Q: The target is a dodecin domain-containing protein from Sphingomonas sp. BK235, with this sequence: MPRFAITYSGAGMANVSVERHDSRAEARRAAVSTATSMLLAEGDRFQQGAVDCEVRHEVTGRAERFRVTLSVQKVA
The binder is a 77-residue minibinder, and the starting version reads: MYRLRLTIEQERDGKTYTLRFVIEAEARDPDGEAPDIHVEMEAEAEDPEDEEEAERLAREYREPARRAAARFLRRAR
Where do the two meet?

A: On two surfaces. The binder's first strand, residues 1 to 12, lines up beside the target strand running from R65 to A76, and the two backbones hydrogen-bond along it. The binder's C-terminal helix lies across a target helix, near R28, R29, V32, S33, T36 and L40. None of this has been tested at the bench: the structures and the outcomes alike are computed predictions. The working design is the best version so far, and it changes only when a mutant is predicted to beat it.

Q: Start on the binder's helix, with Y to F at position 61 and F to A at position 72. Y61 hydrogen-bonds to target R28 and also touches V32; F72 rests on target L40 and V72. Gain, loss, or no real change in binding?

A: No real change is predicted, so the working design stays as it is. F61 still lies against R28 and V32 and now reaches R29, while A72 keeps only L40. The pair seems tolerated, perhaps because the ring at 61 remains, but the two effects can't be separated.

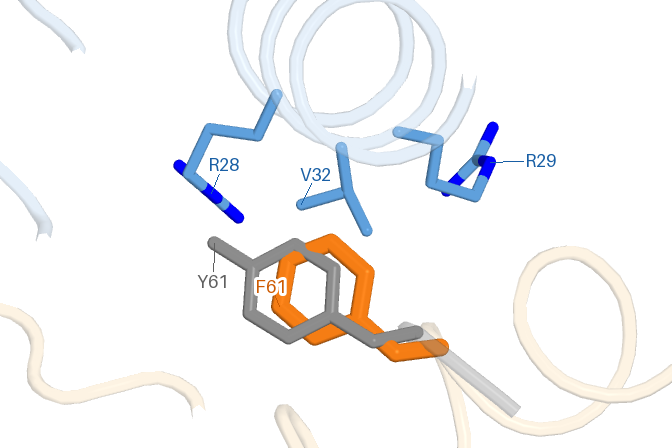
Y61F in the binder, with the old side chain in gray, the new one in orange and target residues R28, R29 and V32 in blue. Throughout, dashed lines are the polar contacts of just the one model drawn; the discussion ignores those that don't recur across predictions.

Q: Now E to R at position 60, also on the helix. E60 forms salt bridges with target R28 and R29. Is the edit favourable or unfavourable for binding?

A: Unfavourable, and by a large margin in the predictions; E60 stays. R60 loses both salt bridges and hydrogen-bonds to target S33 instead, and the whole binder shifts in its modelled pose. The likely reason is charge: a positive side chain replaces a negative one beside two target arginines.

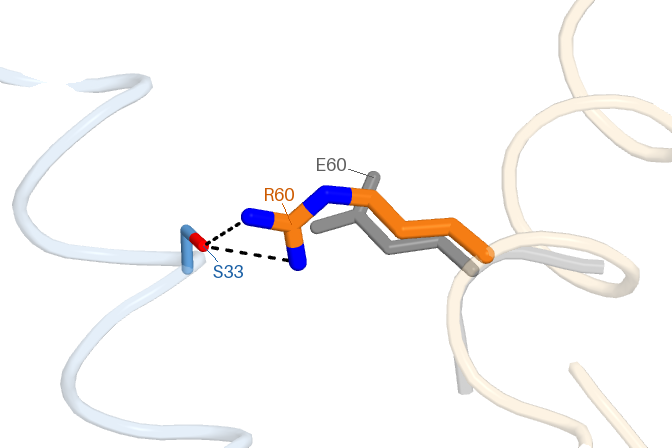
E60R, with the old binder laid onto the new pose, beside target residue S33.

Q: One turn further along, P to I at position 64. P64 touches target R29 and S33. Does this mutant bind the target less well than the working design?

A: No, it is predicted to bind better, so I64 joins the working design. I64 keeps R29 and S33 and adds V32. A larger apolar side chain beside that valine plausibly helps, even though L6 and I8 on the binder's strand give up some contacts with the target.

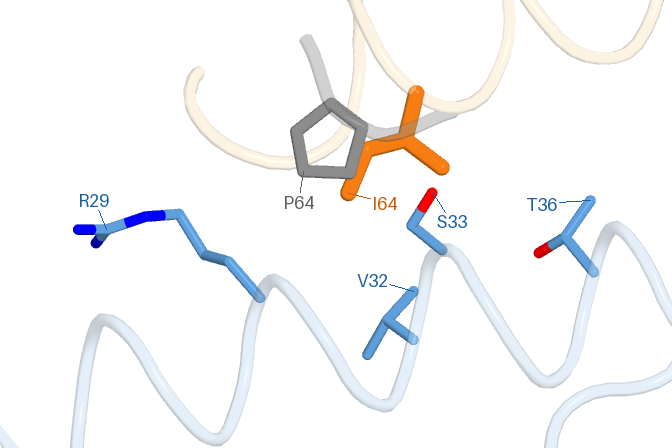
P64I in the binder, with target residues R29, V32, S33 and T36.

Q: Take L to P at position 4, on the strand, with R to G at position 75, on the helix. L4 sits against target L70 and V72; R75 hydrogen-bonds to the backbone of target L40. How does the pair change binding?

A: It erodes predicted binding badly, and neither edit is kept. P4 only grazes L70, S71 and V72, and G75 has no steady contact with the target. Proline is smaller than leucine and probably fills the apolar patch less well, but losing the arginine may matter too; the pair doesn't say which counts for more.

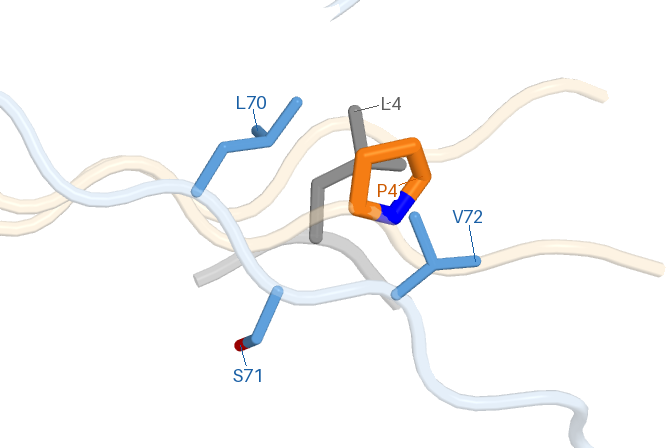
L4P in the binder, with target residues L70, S71 and V72.

Q: Next, R to N at position 5. R5 pairs with target S71, backbone to backbone. Does the mutant bind more tightly than the working design?

A: No, predicted binding is essentially unchanged, and R5 stays. N5 makes the same backbone pairing with S71. Since that contact doesn't depend on the side chain, it makes sense that the swap costs little.

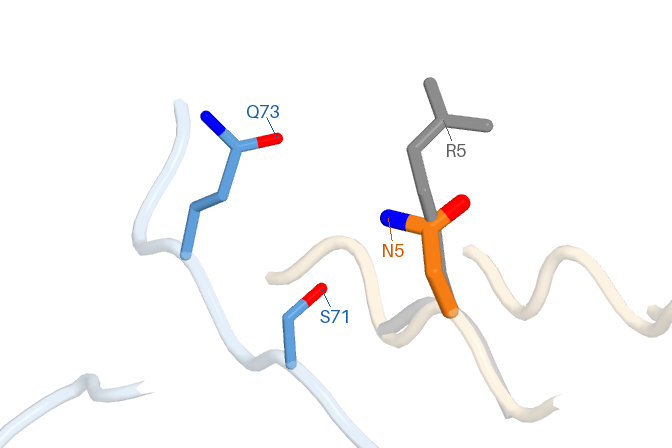
R5N in the binder, with target residues S71 and Q73.

Q: Two edits again: Q to L at position 10, on the strand, and R to E at position 71, on the helix. Q10 lies against target F66, and R71 hydrogen-bonds to target S37. Do they improve or worsen binding?

A: They improve it, according to the predictions, and both are carried forward. L10 keeps F66 and adds target R28; E71 gives up S37 and touches L40. Leucine is a natural partner for a phenylalanine, so the edit at 10 may well contribute, but the two arrive together and neither can claim the gain.

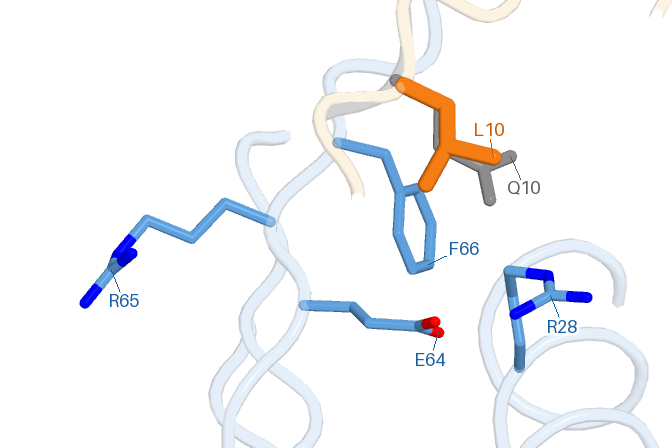
Q10L in the binder, with target residues R28, E64, R65 and F66.

Q: Try R to N at position 5 once more, now with E to D at position 63. R5 still has only its backbone pairing with target S71, and E63, on the helix, has no steady contact. Gain, loss, or no real change?

A: No real change in the predictions, so both originals stay. N5 keeps the pairing, and D63 forms a salt bridge with target R29. That extra charge pair brings no visible benefit, perhaps because Y61 loses its contact with target V32 at the same time.

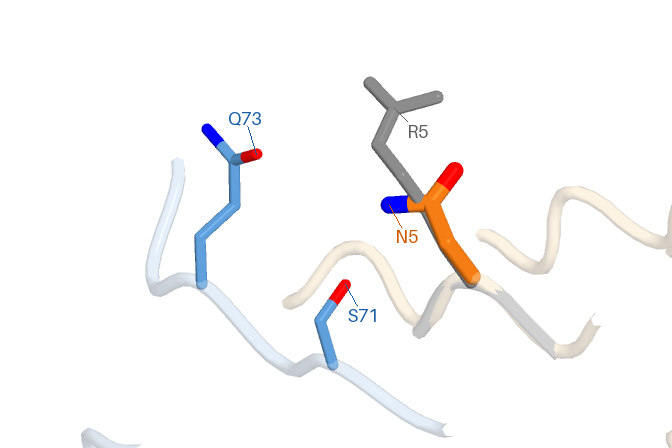
R5N again, in the newer working design, with target residues S71 and Q73.

Q: What about L to Q at position 57, near the start of that helix? L57 makes only a marginal contact with target R28. Favourable or unfavourable?

A: Unfavourable, the model predicts; L57 stays. Q57 has no steady contact with the target, and L10 loses its hold on R28. Those are small losses, and the contacts alone don't fully explain the result.

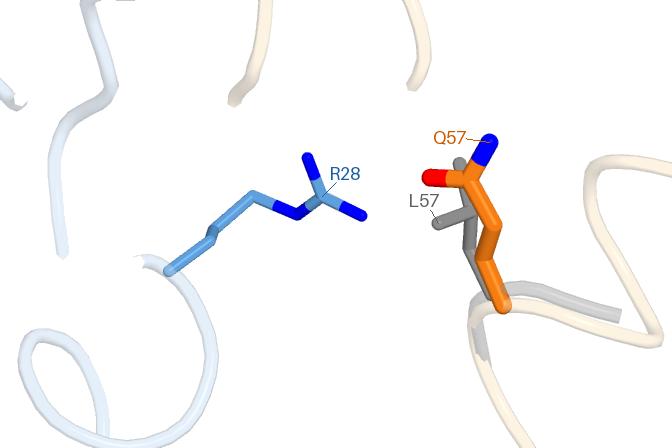
L57Q in the binder, with target residue R28.

Q: Then M to L at position 1, with R to Y at position 75. M1 pairs with the backbone of target V75 and touches its side chain; R75 lightly contacts target L40 and A41. Would this mutant bind less well than the working design?

A: Yes, less well by prediction, and neither edit is adopted. L1 keeps V75 and adds a backbone bond to A76, but Y75 has no steady contact, and Y2 loses target V72. The loss may lie more with position 75 than with position 1, though nothing here separates them.

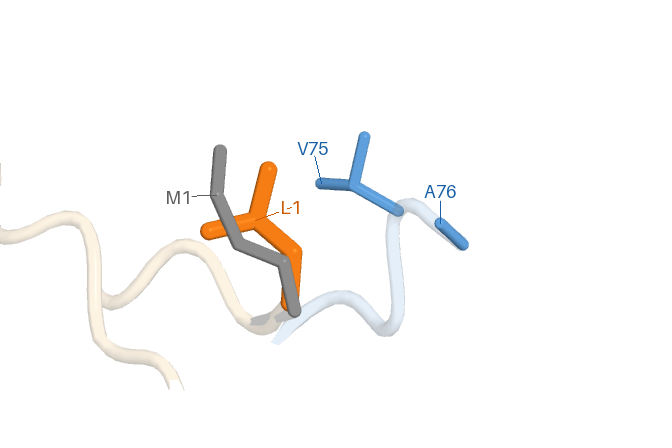
M1L in the binder, with target residues V75 and A76.

Q: Suppose position 64 goes from I to P. I64 touches target R29, V32 and S33. How does that change binding?

A: It weakens predicted binding, so I64 stays. P64 has only a slight contact with S33. This is the earlier edit run backwards, by itself and in a changed background, and it supports the same inference: the larger apolar side chain suits this spot.

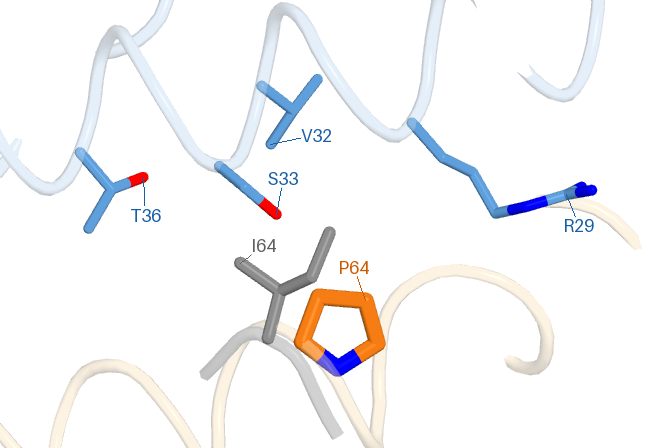
I64P in the binder, with target residues R29, V32, S33 and T36.

Q: Now V to E at position 22, on the binder's second strand, with Y to H at position 61. V22 has no steady contact with the target; Y61 hydrogen-bonds to target R28 and touches R29 and V32. Does the mutant bind more tightly?

A: Yes, more tightly in the predictions, and both edits enter the working design. E22 still touches nothing on the target, and H61 repeats every contact of the tyrosine. Elsewhere, L6 reaches target T36, L10 reaches E64, and E11 forms a salt bridge with R65. Why these follow isn't clear, and the two edits can't be told apart.

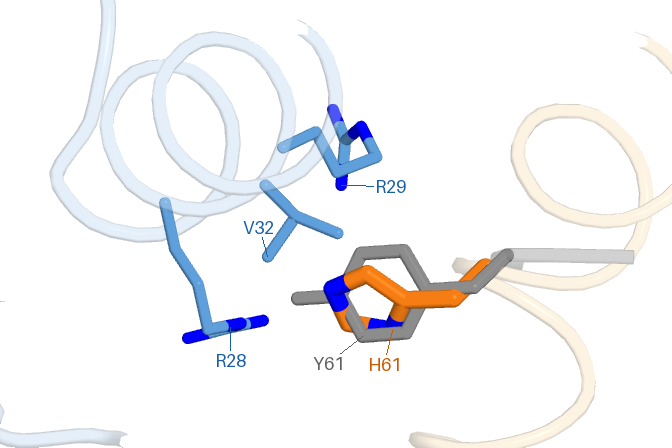
Y61H in the binder, with target residues R28, R29 and V32.

Q: Back to position 5, this time R to D. R5 has the same backbone pairing with target S71. Does the edit improve or worsen binding?

A: Neither; it is predicted to be neutral, and R5 stays. D5 keeps the pairing. Even reversing the charge makes no visible difference, which fits a side chain that has no steady contact with the target.

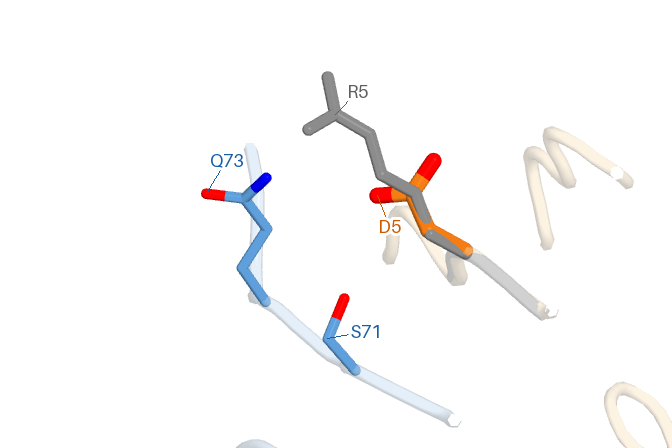
R5D in the binder, with target residues S71 and Q73.

Q: Consider D to E at position 13, in the loop after the first strand, with A to G at position 76, near the end of the helix. D13 forms a salt bridge with target R24; A76 just brushes R45. Gain, loss, or no real change?

A: No real change is expected, so neither is kept. E13 holds R24 and adds a salt bridge with target R62, while G76 brushes R45 as before. The acid's charge is preserved, which may be what matters there.

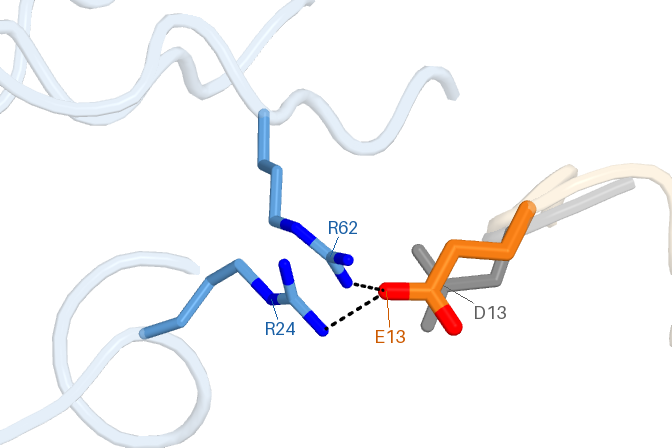
D13E in the binder, with target residues R24 and R62.

Q: Two strand edits: L to Y at position 4 and L to N at position 6. L4 covers target L70 and V72; L6 covers T36 and L70. Favourable or unfavourable?

A: Strongly unfavourable in the predictions, and both leucines stay. Y4 keeps only V72. N6 keeps L70 and gains a hydrogen bond to the backbone of T69, but loses T36. Putting a polar side chain on an apolar patch is a likely part of the cost, though the pair leaves the shares unknown.

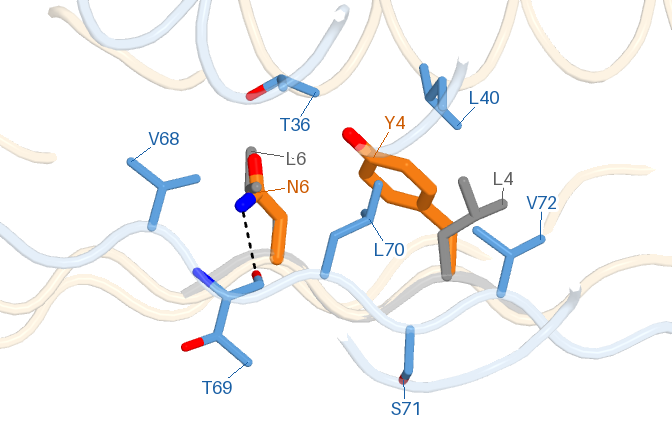
L4Y and L6N in the binder, with target residues T36, L40, V68, T69, L70, S71 and V72.

Q: Take D to E at position 13 again, now with H to Y at position 61. D13 has its salt bridge with target R24; H61 hydrogen-bonds to R28 and touches R29 and V32. Does this mutant bind less well than the working design?

A: Yes, less well by prediction, so D13 and H61 stay. E13 swaps R24 for R62, and Y61 makes the same contacts as the histidine. L6 loses T36 and L10 loses E64. Since D13E looks neutral beside A76G, suspicion falls on position 61, but that is only an inference.

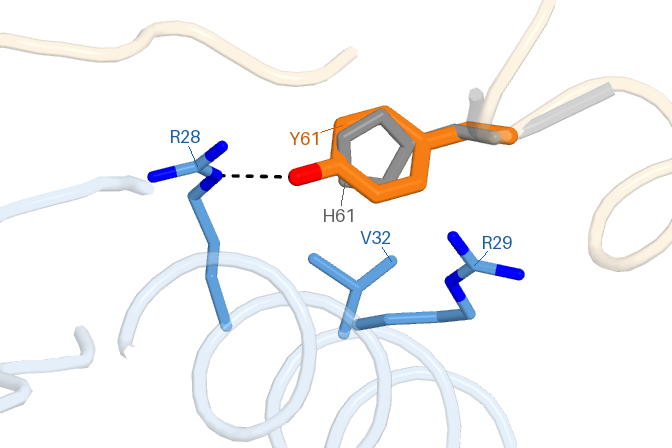
H61Y in the binder, with target residues R28, R29 and V32.

Q: And L to Q at position 10 with R to L at position 12? L10 touches target R28, E64 and F66; R12 lies against R24 and E64, with R24 and R28 close by as like charges. How does the pair change binding?

A: It erodes it severely in the predictions, and neither edit is kept. Q10 holds only F66, and L12 only E64. The salt bridge from E11 to R65 and the hydrogen bond from H61 to R28 also vanish. Losing an apolar side chain at 10 plausibly hurts, but the share due to 12 is unknown.

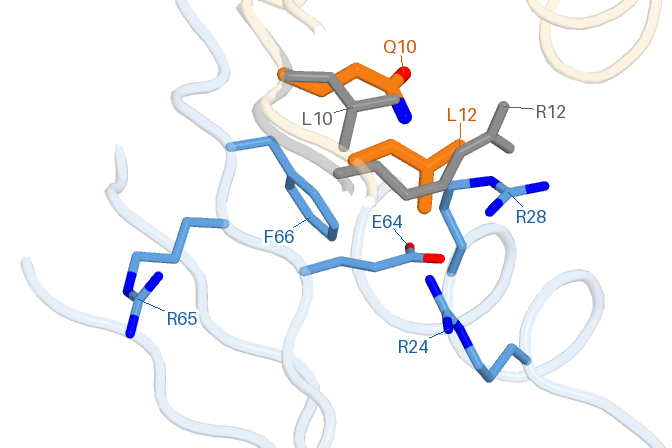
L10Q and R12L in the binder, with target residues R24, R28, E64, R65 and F66.

Q: So which design comes out best?

A: The one carrying Q10L, V22E, Y61H, P64I and R71E, predicted to be far better than the start: MYRLRLTIELERDGKTYTLRFEIEAEARDPDGEAPDIHVEMEAEAEDPEDEEEAERLAREHREIARRAAAEFLRRAR

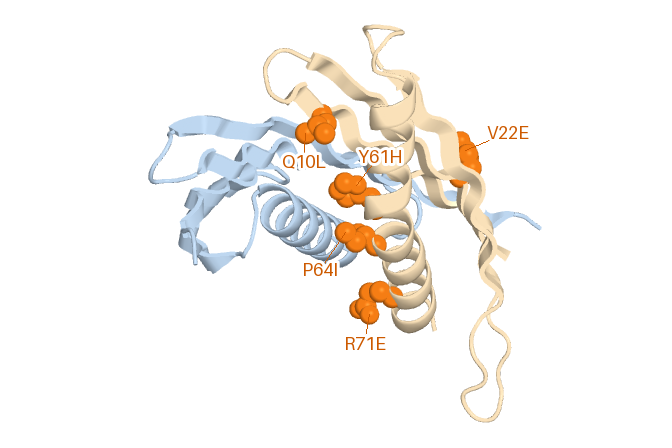
The whole final complex, target in pale blue and binder in pale orange, with the side chains that differ from the start shown as orange spheres.

Q: What does this target want from a binder?

A: The predictions favor a strand that pairs with the target's 65-to-76 edge and keeps leucine at 4 and 6, over L70, V72 and T36. Leucine also looks right at 10, near F66, though it was only ever changed in company. Position 5 is forgiving: its backbone does the work, and R, N and D score alike. On the helix, 60 needs an acid facing R28 and R29, and a positive charge there should be avoided. Position 64 wants isoleucine rather than proline, beside V32. Position 61 suits a ring near R28, with histidine probably ahead of tyrosine. An acid at 13 suits R24 and R62, whether D or E. Leucine at 57 is worth keeping, for reasons the contacts leave open. Arginine at 12 and 75 is the safer choice, with less certainty, because those positions changed only alongside others.